A nanobody against the CRISPR Cascade subunit CasB

The target was CasB from Nocardiopsaceae, possibly a single domain of it: MTQPPTNESRTDLETAVGAAVDRRVGSLQGGYIADTSSAVSALAQLRGGAGKLPHDTPELWGLTCDIADYTRPGWSEEDEKQADTAVHIALTLYALHQQSHREHRMHQRPSRNNGRPRNHDVGRAVRALMSGPEIDEPLRQRLVQAGKATSVATLAFRLRGIVQLLRRDAIPLDYGLLADHLFMWQRPGGRGRVRAAWGRGFTAHRPAPSGDPADTDSDAETEADSESAHPTK

The starting nanobody (VHH) was: EVKLVESGGGLVQPGGSLRLSCAASGSISYFLRVGWYRQTPGKQRDLVADIDFFDGINYGDSVKGRFTISRDNTKNTVYLQMNSLKPEDTAVYYCYGQVSEDTEYWGQGTQVTVSS

Predicted complex (target, then binder):
């Protein structure tokens, strides 16, 4: 009998919020792409809350997730409030992101855990906005300023600006992961962990200057080309 | 591979100032953190100061308030302004940069000597 691998409440908290958001967003996304009136209406309403907190948009409370899907017995009122805030911000930002994209999914999970997973985190998404090997410093500063937020309200506002750019360029994001990061951000020590994850995401797609390993992104391109070029099913 | 080259070390009297520079051969905009460590003979390297991707700054306790770290991403250069120098600050100062969780680079070091 191996020790339970730190199955602490912290681990459960980090996945329950994201799992609930992933399920809700997946349903809304499927409906939106299929042009169902209920999904279109829900996303139009949720979009008005992007960049705001739950208490600023009480009209949206029935459109998010069932609270039982992401809370656990024994949570404090503060734990529940932080989870509610993470869910609300993620869903409303998703609604903004998916707007006008009737054929492409703006919410994407990593495909599989074969080899190296490709997380669609905020850092990686911001790097994808940059078309060449050079760093676009104004875009990098948007990520830096989001990571320097001292409140979740400021973070939500700054993320809204980033999401508007992602929408324009049709760059996807993992909204389940974002919800987990927003929840973690509000918890002790969590800001540093979230910033570290976003920094790693940003640096994972580096241009190939002289002296650096030049082939990492070439392998990624090859994998993507193979998947799109060989749809055997 | 990134090369880090320090400059600005030297001999200075107590109470004096020095400014160290670290020139990187590649873009430091990617670095998860970049900064300075120092080492006296027989001891491990100690953090002096670093600055992370999000401009978060950490200082070692013994230098806080006297030293200031900064960087210029357009010049790929990291600076350490050292004021109110004490004999205890005598050490070899190393620039370092962490590019990813698994990859870091170190300079060759520059000597700083504070003596009357």
């Amino acid at each position: 009998m191996t020790q339970p691998p730190t199955n602490e409440s912290r681990t459960d908290l980090e996945t329950a919020v994201g799992a609930a958001v992933d399920r809700r967003v997946g349903s809304l996304q499927g409906g939106y792409i299929a042009d169902t009136s209920s999904a279109v209406s829900a996303l139009a309403q949720l979009r008005g809350g992007a960049g705001k907190l739950p208490h600023d948009t009480p009209e949206l409370w029935g459109l998010t997730c069932d609270i039982a899907d992401y809370t656990r017995p024994g949570w404090s009122e503060e734990d529940e409030k932080q989870a509610d805030t993470a869910v609300h911000i993620a869903l409303t930002l998703y609604a903004l992101h998916q707007q006008s994209h009737r054929e492409h999914r703006m919410h994407q999970r990593p495909s599989r855990n074969n080899g190296r997973p490709r997380n669609h985190d905020v850092g990686r998404a911001v790097r994808a906005l940059m078309s060449g090997p050079e760093i676009d410093e104004p875009l990098r500063q948007r990520l830096v300023q989001a990571g320097k937020a001292t409140s979740v309200a400021t973070l939500a506002f700054r993320l809204r600006g980033i999401v508007q750019l992602l929408r324009r360029d049709a760059i996807p994001l993992d909204y389940g992961l974002l919800a987990d990061h927003l929840f973690m951000w509000q918890r002790p020590g969590g800001r540093g962990r979230v910033r570290a994850a976003w920094g790693r995401g940003f640096t994972a797609h580096r241009p190939a200057p002289s002296g650096d390993p030049a082939d990492t992104d070439s392998d990624a391109e090859t994998e993507a080309d193979s998947e799109s070029a060989h749809p055997t099913k | 591979e990134v090369k880090l080259v320090e400059s600005g070390g030297g001999l200075v009297q107590p109470g004096g100032s020095l400014r160290l520079s670290c020139a990187a051969s590649g873009s430091i905009s990617y670095f998860l953190r970049v900064g300075w460590y120092r080492q006296t003979p027989g001891k491990q390297r100690d953090l002096v100061a670093d600055i992370d991707f999000f401009d978060g700054i950490n200082y070692g306790d013994s230098v806080k308030g006297r030293f200031t770290i900064s960087r210029d991403n357009t010049k790929n250069t990291v600076y350490l302004q050292m004021n109110s120098l004490k004999p205890e600050d005598t050490a070899v100062y190393y620039c370092y940069g962490q590019v990813s969780e698994d990859t870091e680079y170190w300079g060759q070091g520059t000597q700083v000597t504070v003596s009357s």

The site was largely helical, spanning target residues E137 to K148 and R195 to T203, flanked by loop residues I135 and R206. All three CDRs touched it. Numbering runs sequentially along each chain, not by an antibody scheme, and mutations always refer to the binder. Every structure and outcome here was computed rather than measured. Each round was built on the current lead, the best design up to then, and compared with it.

1. The first round tried Y30->W/F53->G/Y105->N. Y30 had rested on target I135 and R206, F53 on target R140, L143, V144 and F202, and Y105 had no lasting contact. Taken as a whole, the variant was predicted to bind far less tightly than the current lead. It had no reliable pose. Removing the F53 ring from a largely hydrophobic patch was a plausible cause, though not an isolated one.

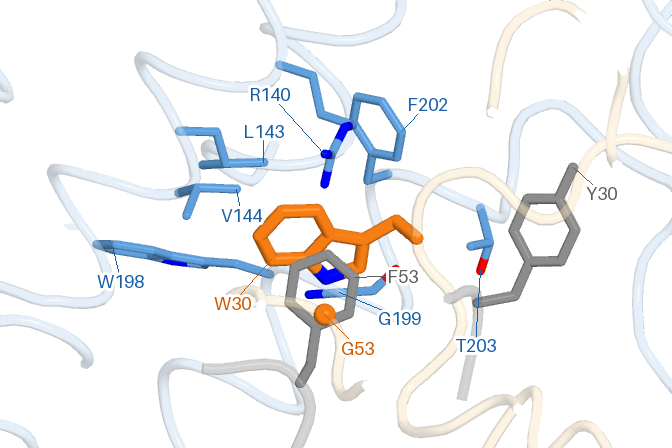
Y30->W and F53->G near target R140, L143, V144 and F202, with old side chains gray, new ones orange and target residues blue. Here and below, any dashes link polar atoms that lie close in one sampled model; the text goes by what most predictions agree on, which may be fewer bonds.

2. Next came F54->Y/E101->R. F54 had lain against target L143, V144, G147 and R195, while E101 formed a salt bridge with target R200. This variant was dropped, with much worse predicted binding. Its position on the target was uncertain. An arginine facing R200 could have been repelled, and tyrosine's hydroxyl may have suited the nonpolar patch poorly.

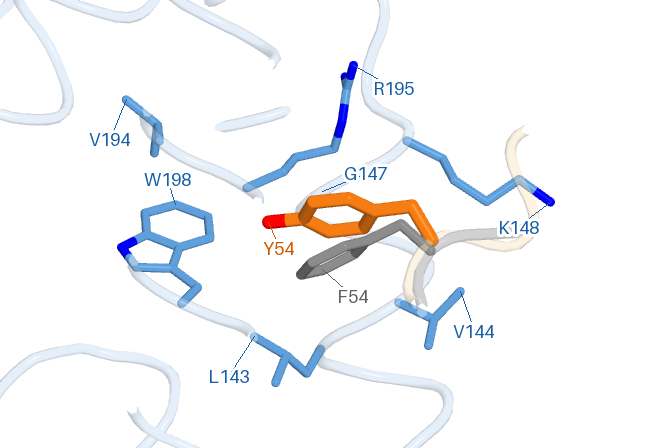
F54->Y, with the designs superimposed, near target L143, V144, G147 and R195.

3. In S29->L/I57->L/E101->Q, S29 had only grazed target E137 and R140, I57 had no regular partner, and E101 paired with target R200. The change seemed to help predicted binding, and this became the current lead. The pose shifted and L29 settled against target I135, E137 and R140. L57 stayed clear, while Q101 merely brushed target R200, D225 and A229. Leucine's added contact may have outweighed the lost salt bridge.

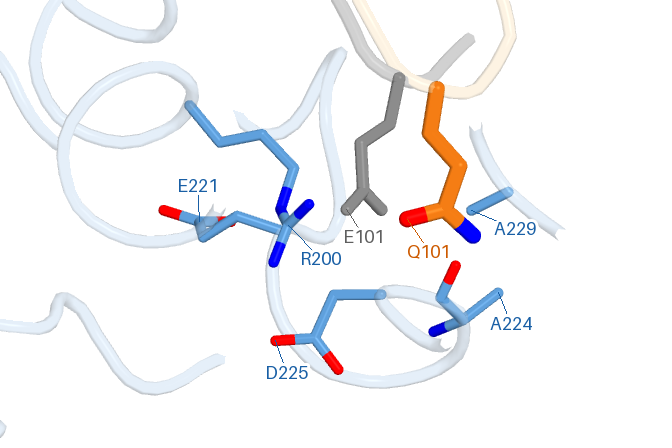
E101->Q, with the designs superimposed, near target R200, D225 and A229.

4. L32->F/F54->L/D55->E replaced a leucine lying on target G199, R200 and T203, the ring at the L143/V144 patch, and an aspartate paired with target K148. Introduced into this binder, the mutations were a predicted setback. In a shifted pose, F32 kept the same partners, L54 traded target G147 for W198, and E55 bridged to both R140 and K148. Binder D52 and F53 gained polar contacts, but L29, Y30 and F53 each lost a packing partner, which perhaps mattered more.

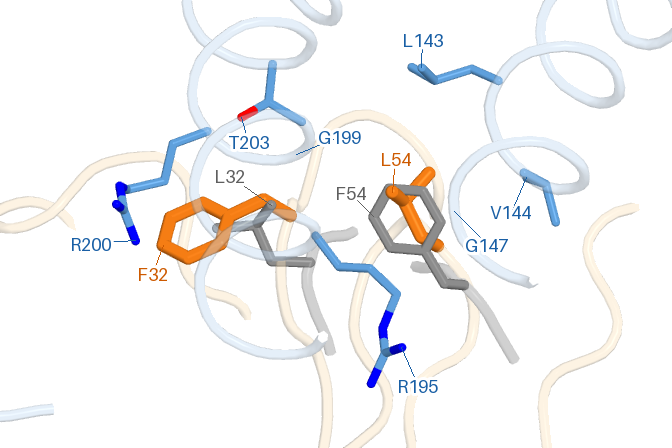
F54->L and L32->F near target L143, V144, R195, G199 and T203.

5. This round tried D55->E/V99->K/S100->D. D55 had paired with target K148, V99 had a backbone hydrogen bond to target T203, and S100 had no consistent contact. Following these mutations, predicted binding was enhanced, and all three were carried forward. The pose moved again. E55 kept the K148 salt bridge, hydrogen-bonded to target Q141 and leaned on V144. D100 now lay against T203, K99 hardly reached it, and Y30 lost a hydrogen bond to the target's P133 backbone. Glutamate's extra reach plausibly contributed.

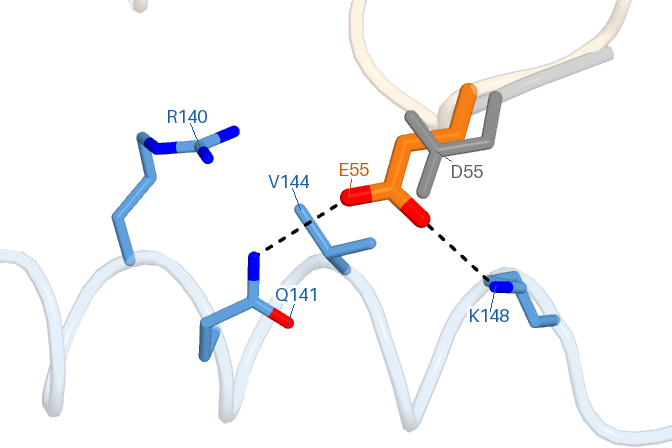
D55->E near target R140, Q141, V144 and K148.

6. F53->Y/E55->D/Q98->R altered the ring on target R140, L143, V144 and F202, the glutamate touching Q141, V144 and K148, and a glutamine with no stable contact. With these applied, binding was expected to be greatly reduced. No dependable pose emerged. Burying a hydroxyl at 53, shortening the acid or adding positive charge near a basic site could each have been responsible.

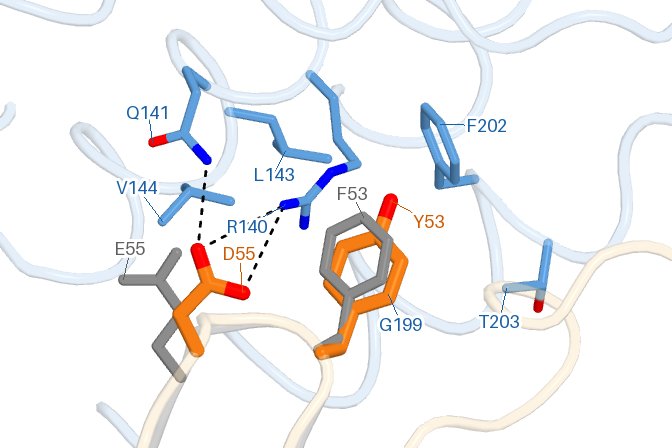
F53->Y and E55->D near target R140, Q141, L143, V144 and F202.

7. F54->D/E55->V changed the ring on target L143, V144, G147 and R195 and the neighbouring acid paired with target K148. The variant was predicted to bind far more weakly than the current lead. The model could not place it with confidence. The pair put a charge on a hydrophobic patch and a nonpolar side chain opposite a lysine, probably mismatching both.

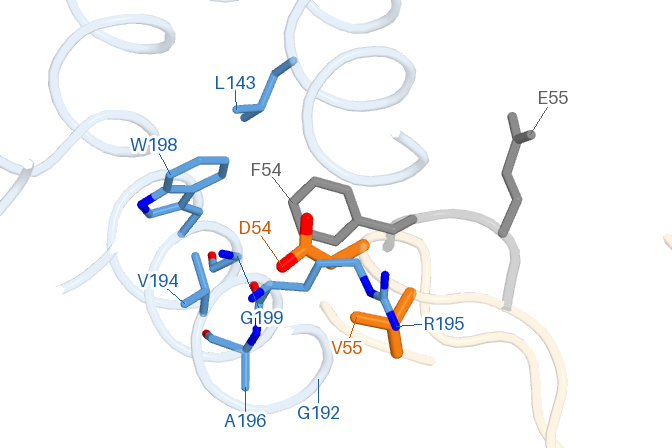
F54->D and E55->V, with the designs superimposed, near target L143, R195 and W198.

8. Then came Y30->W/F53->Y/E55->Y. Y30 now rested on target I135 and F202, F53 shared F202, and E55 reached Q141, V144 and K148. This variant was set aside, its computed binding much worse. No convincing pose was found. Three larger side chains may have crowded the interface, and tyrosine could not supply a salt bridge.

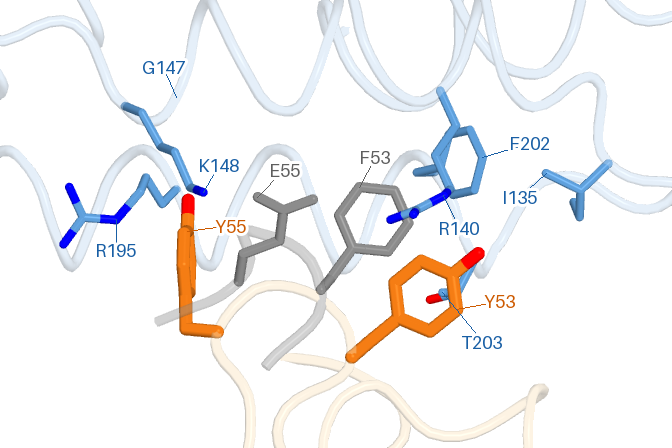
F53->Y and E55->Y near target R140, K148, F202 and T203.

9. F54->V/D100->H replaced the ring on the target's L143/V144 patch and the aspartate against target T203. The change seemed to hurt predicted binding badly. The pose was unresolved. Valine is hydrophobic but probably too short to span phenylalanine's footprint, although the histidine could also have been at fault.

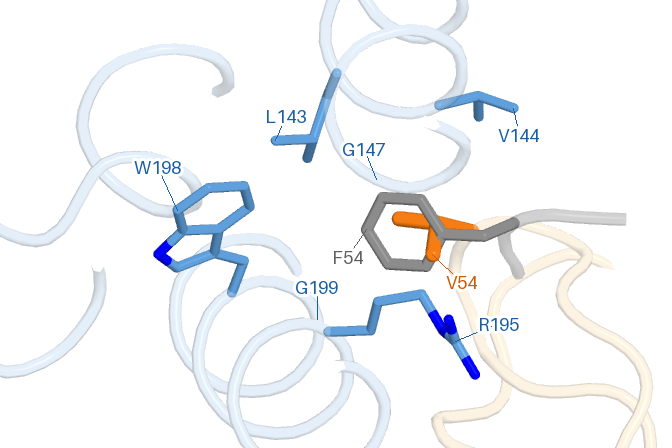
F54->V near target L143, V144, G147 and R195.

10. In L29->I/E55->Y, L29 had lain on target E137 and R140, and E55 had contacted target Q141, V144 and K148. Introduced together, the mutations were a setback for modelled binding. I29 kept only R140, which Y30 now also touched, and binder R71 no longer sat near that like charge. Y55 lay on V144 and hydrogen-bonded to R140, perhaps a poor exchange for the Q141 bond and K148 salt bridge.

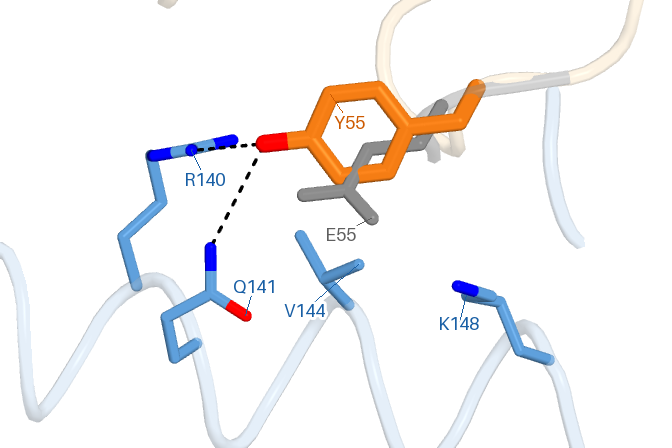
E55->Y near target R140, Q141, V144 and K148.

11. L29->I/Y30->G changed the leucine on target E137 and R140 and the tyrosine on target I135 and F202. Following these mutations, predicted binding was greatly enhanced, making this the current lead. I29 lay on R140, G30 only skimmed target R140 and T203, and binder R71 was again clear of R140. The contacts did not explain so large a gain. Round 10 shared both I29 and the R71 change, which pointed toward glycine, perhaps through extra room or backbone freedom, but it was never tested alone.

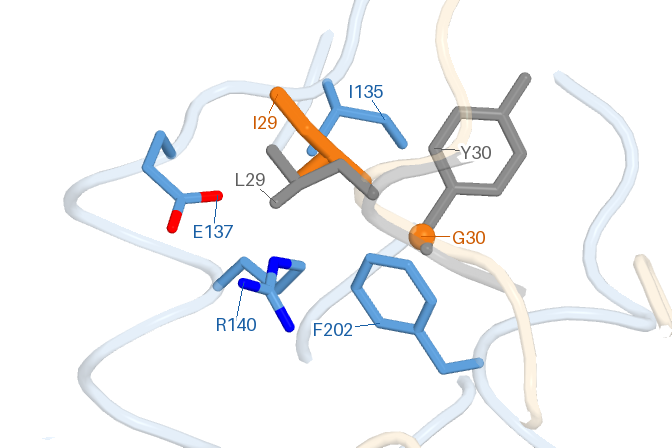
L29->I and Y30->G near target I135, E137, R140 and F202.

12. L32->E/F54->Y/D100->S altered the leucine on target G199 and T203, the ring on the L143/V144 patch, and the aspartate on T203. With these applied, computed binding was sharply reduced. No trustworthy pose remained. Making two hydrophobic contacts more polar was a likely cost, since polar groups must shed water to be buried.

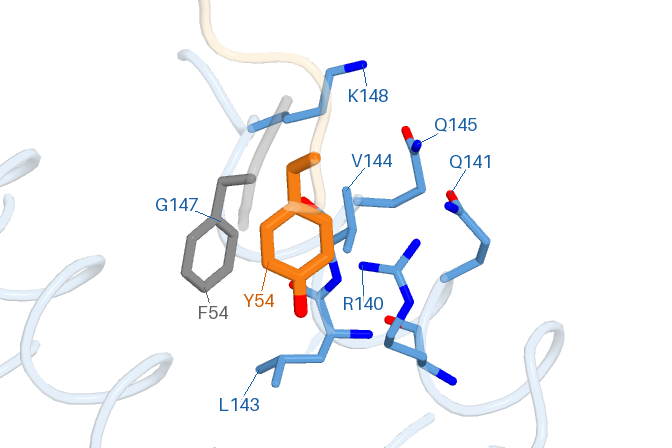
F54->Y, with the designs superimposed, near target L143, V144, G147 and K148.

13. In E55->D/Q101->P, E55 had touched target Q141, V144 and K148, and Q101 had come to rest on target R200. This variant was predicted to bind less tightly than the current lead. P101 still lay on R200, but D55 kept only the K148 salt bridge. As in round 5, glutamate's length appeared useful, though proline might also have strained CDR3.

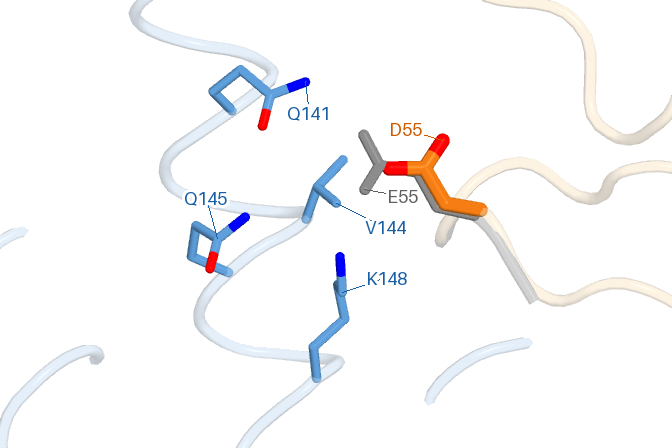
E55->D near target Q141, V144, Q145 and K148.

14. Next was G30->S/D100->E/D102->A. G30 had skimmed target R140 and T203, D100 had lain on T203, and D102 had just brushed target R116. The variant was dropped, with far worse predicted binding. S30 met target F202, E100 scarcely reached T203, and A102 had no persistent contact. These modest changes hardly accounted for the loss, though it fitted a preference for glycine at 30.

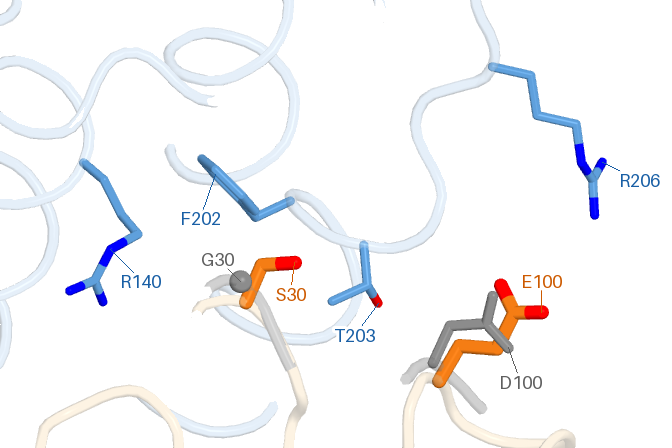
G30->S and D100->E near target R140, F202, T203 and R206.

15. L32->V/F54->Y changed the leucine on target G199 and T203 and the ring on target L143, V144, G147 and R195. The change seemed to hurt predicted binding severely. V32 kept only T203. Y54 hydrogen-bonded to the R195 backbone but left L143, and F53 lost V144. E55 gained a salt bridge to target R140 but neared the like-charged E137, while binder R71 approached R140 again. The new polar bonds apparently did not repay the lost packing and added repulsion.

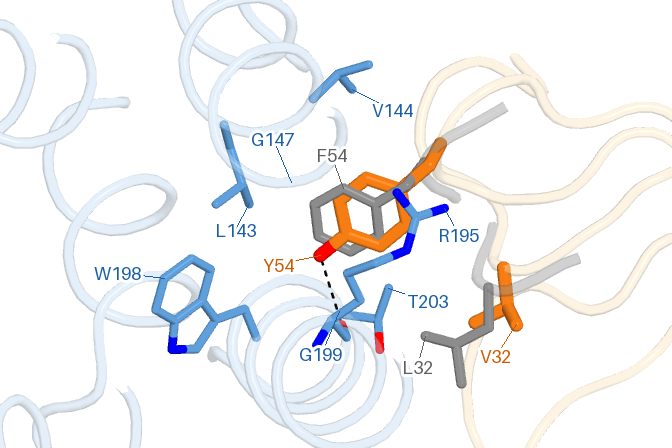
F54->Y and L32->V near target L143, V144, R195, G199 and T203.

The best design came from round 11 and carried S29->I/Y30->G/D55->E/I57->L/V99->K/S100->D/E101->Q. It had a confidently modelled interface and was predicted to bind far better than the start: EVKLVESGGGLVQPGGSLRLSCAASGSIIGFLRVGWYRQTPGKQRDLVADIDFFEGLNYGDSVKGRFTISRDNTKNTVYLQMNSLKPEDTAVYYCYGQKDQDTEYWGQGTQVTVSS

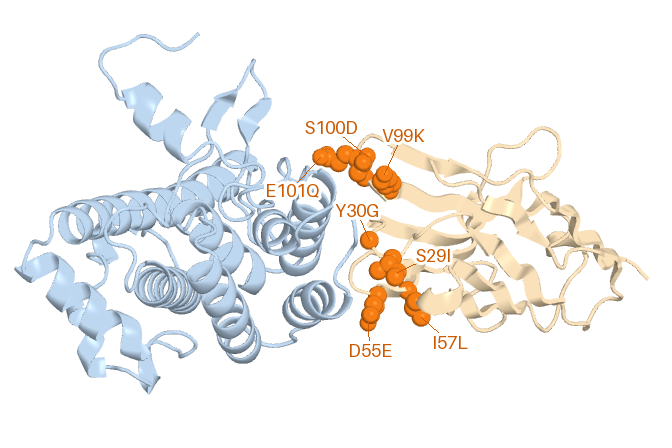
The final complex, with the target pale blue, the binder pale orange and side chains that differ from the start as orange spheres.

Because mutations always came in groups, the preferences of single positions remain inferences. The predictions favored a CDR2 core of two phenylalanines, F53 on target R140, L143, V144 and F202, and F54 on L143, V144, G147 and R195. Beside them they favored glutamate at 55, long enough to pair with target K148 while reaching Q141 and V144.

In CDR1 they favored an aliphatic residue at 29 against target R140, glycine at 30, and leucine at 32 on G199 and T203. In CDR3 they favored aspartate at 100 against T203, while a neutral glutamine sufficed at 101 beside R200.

The predictions argued against shrinking either phenylalanine or giving it a hydroxyl, replacing L32, shortening or neutralizing E55, and putting a side chain back at 30. Extra salt bridges and hydrogen bonds did not rescue designs that lost packing elsewhere.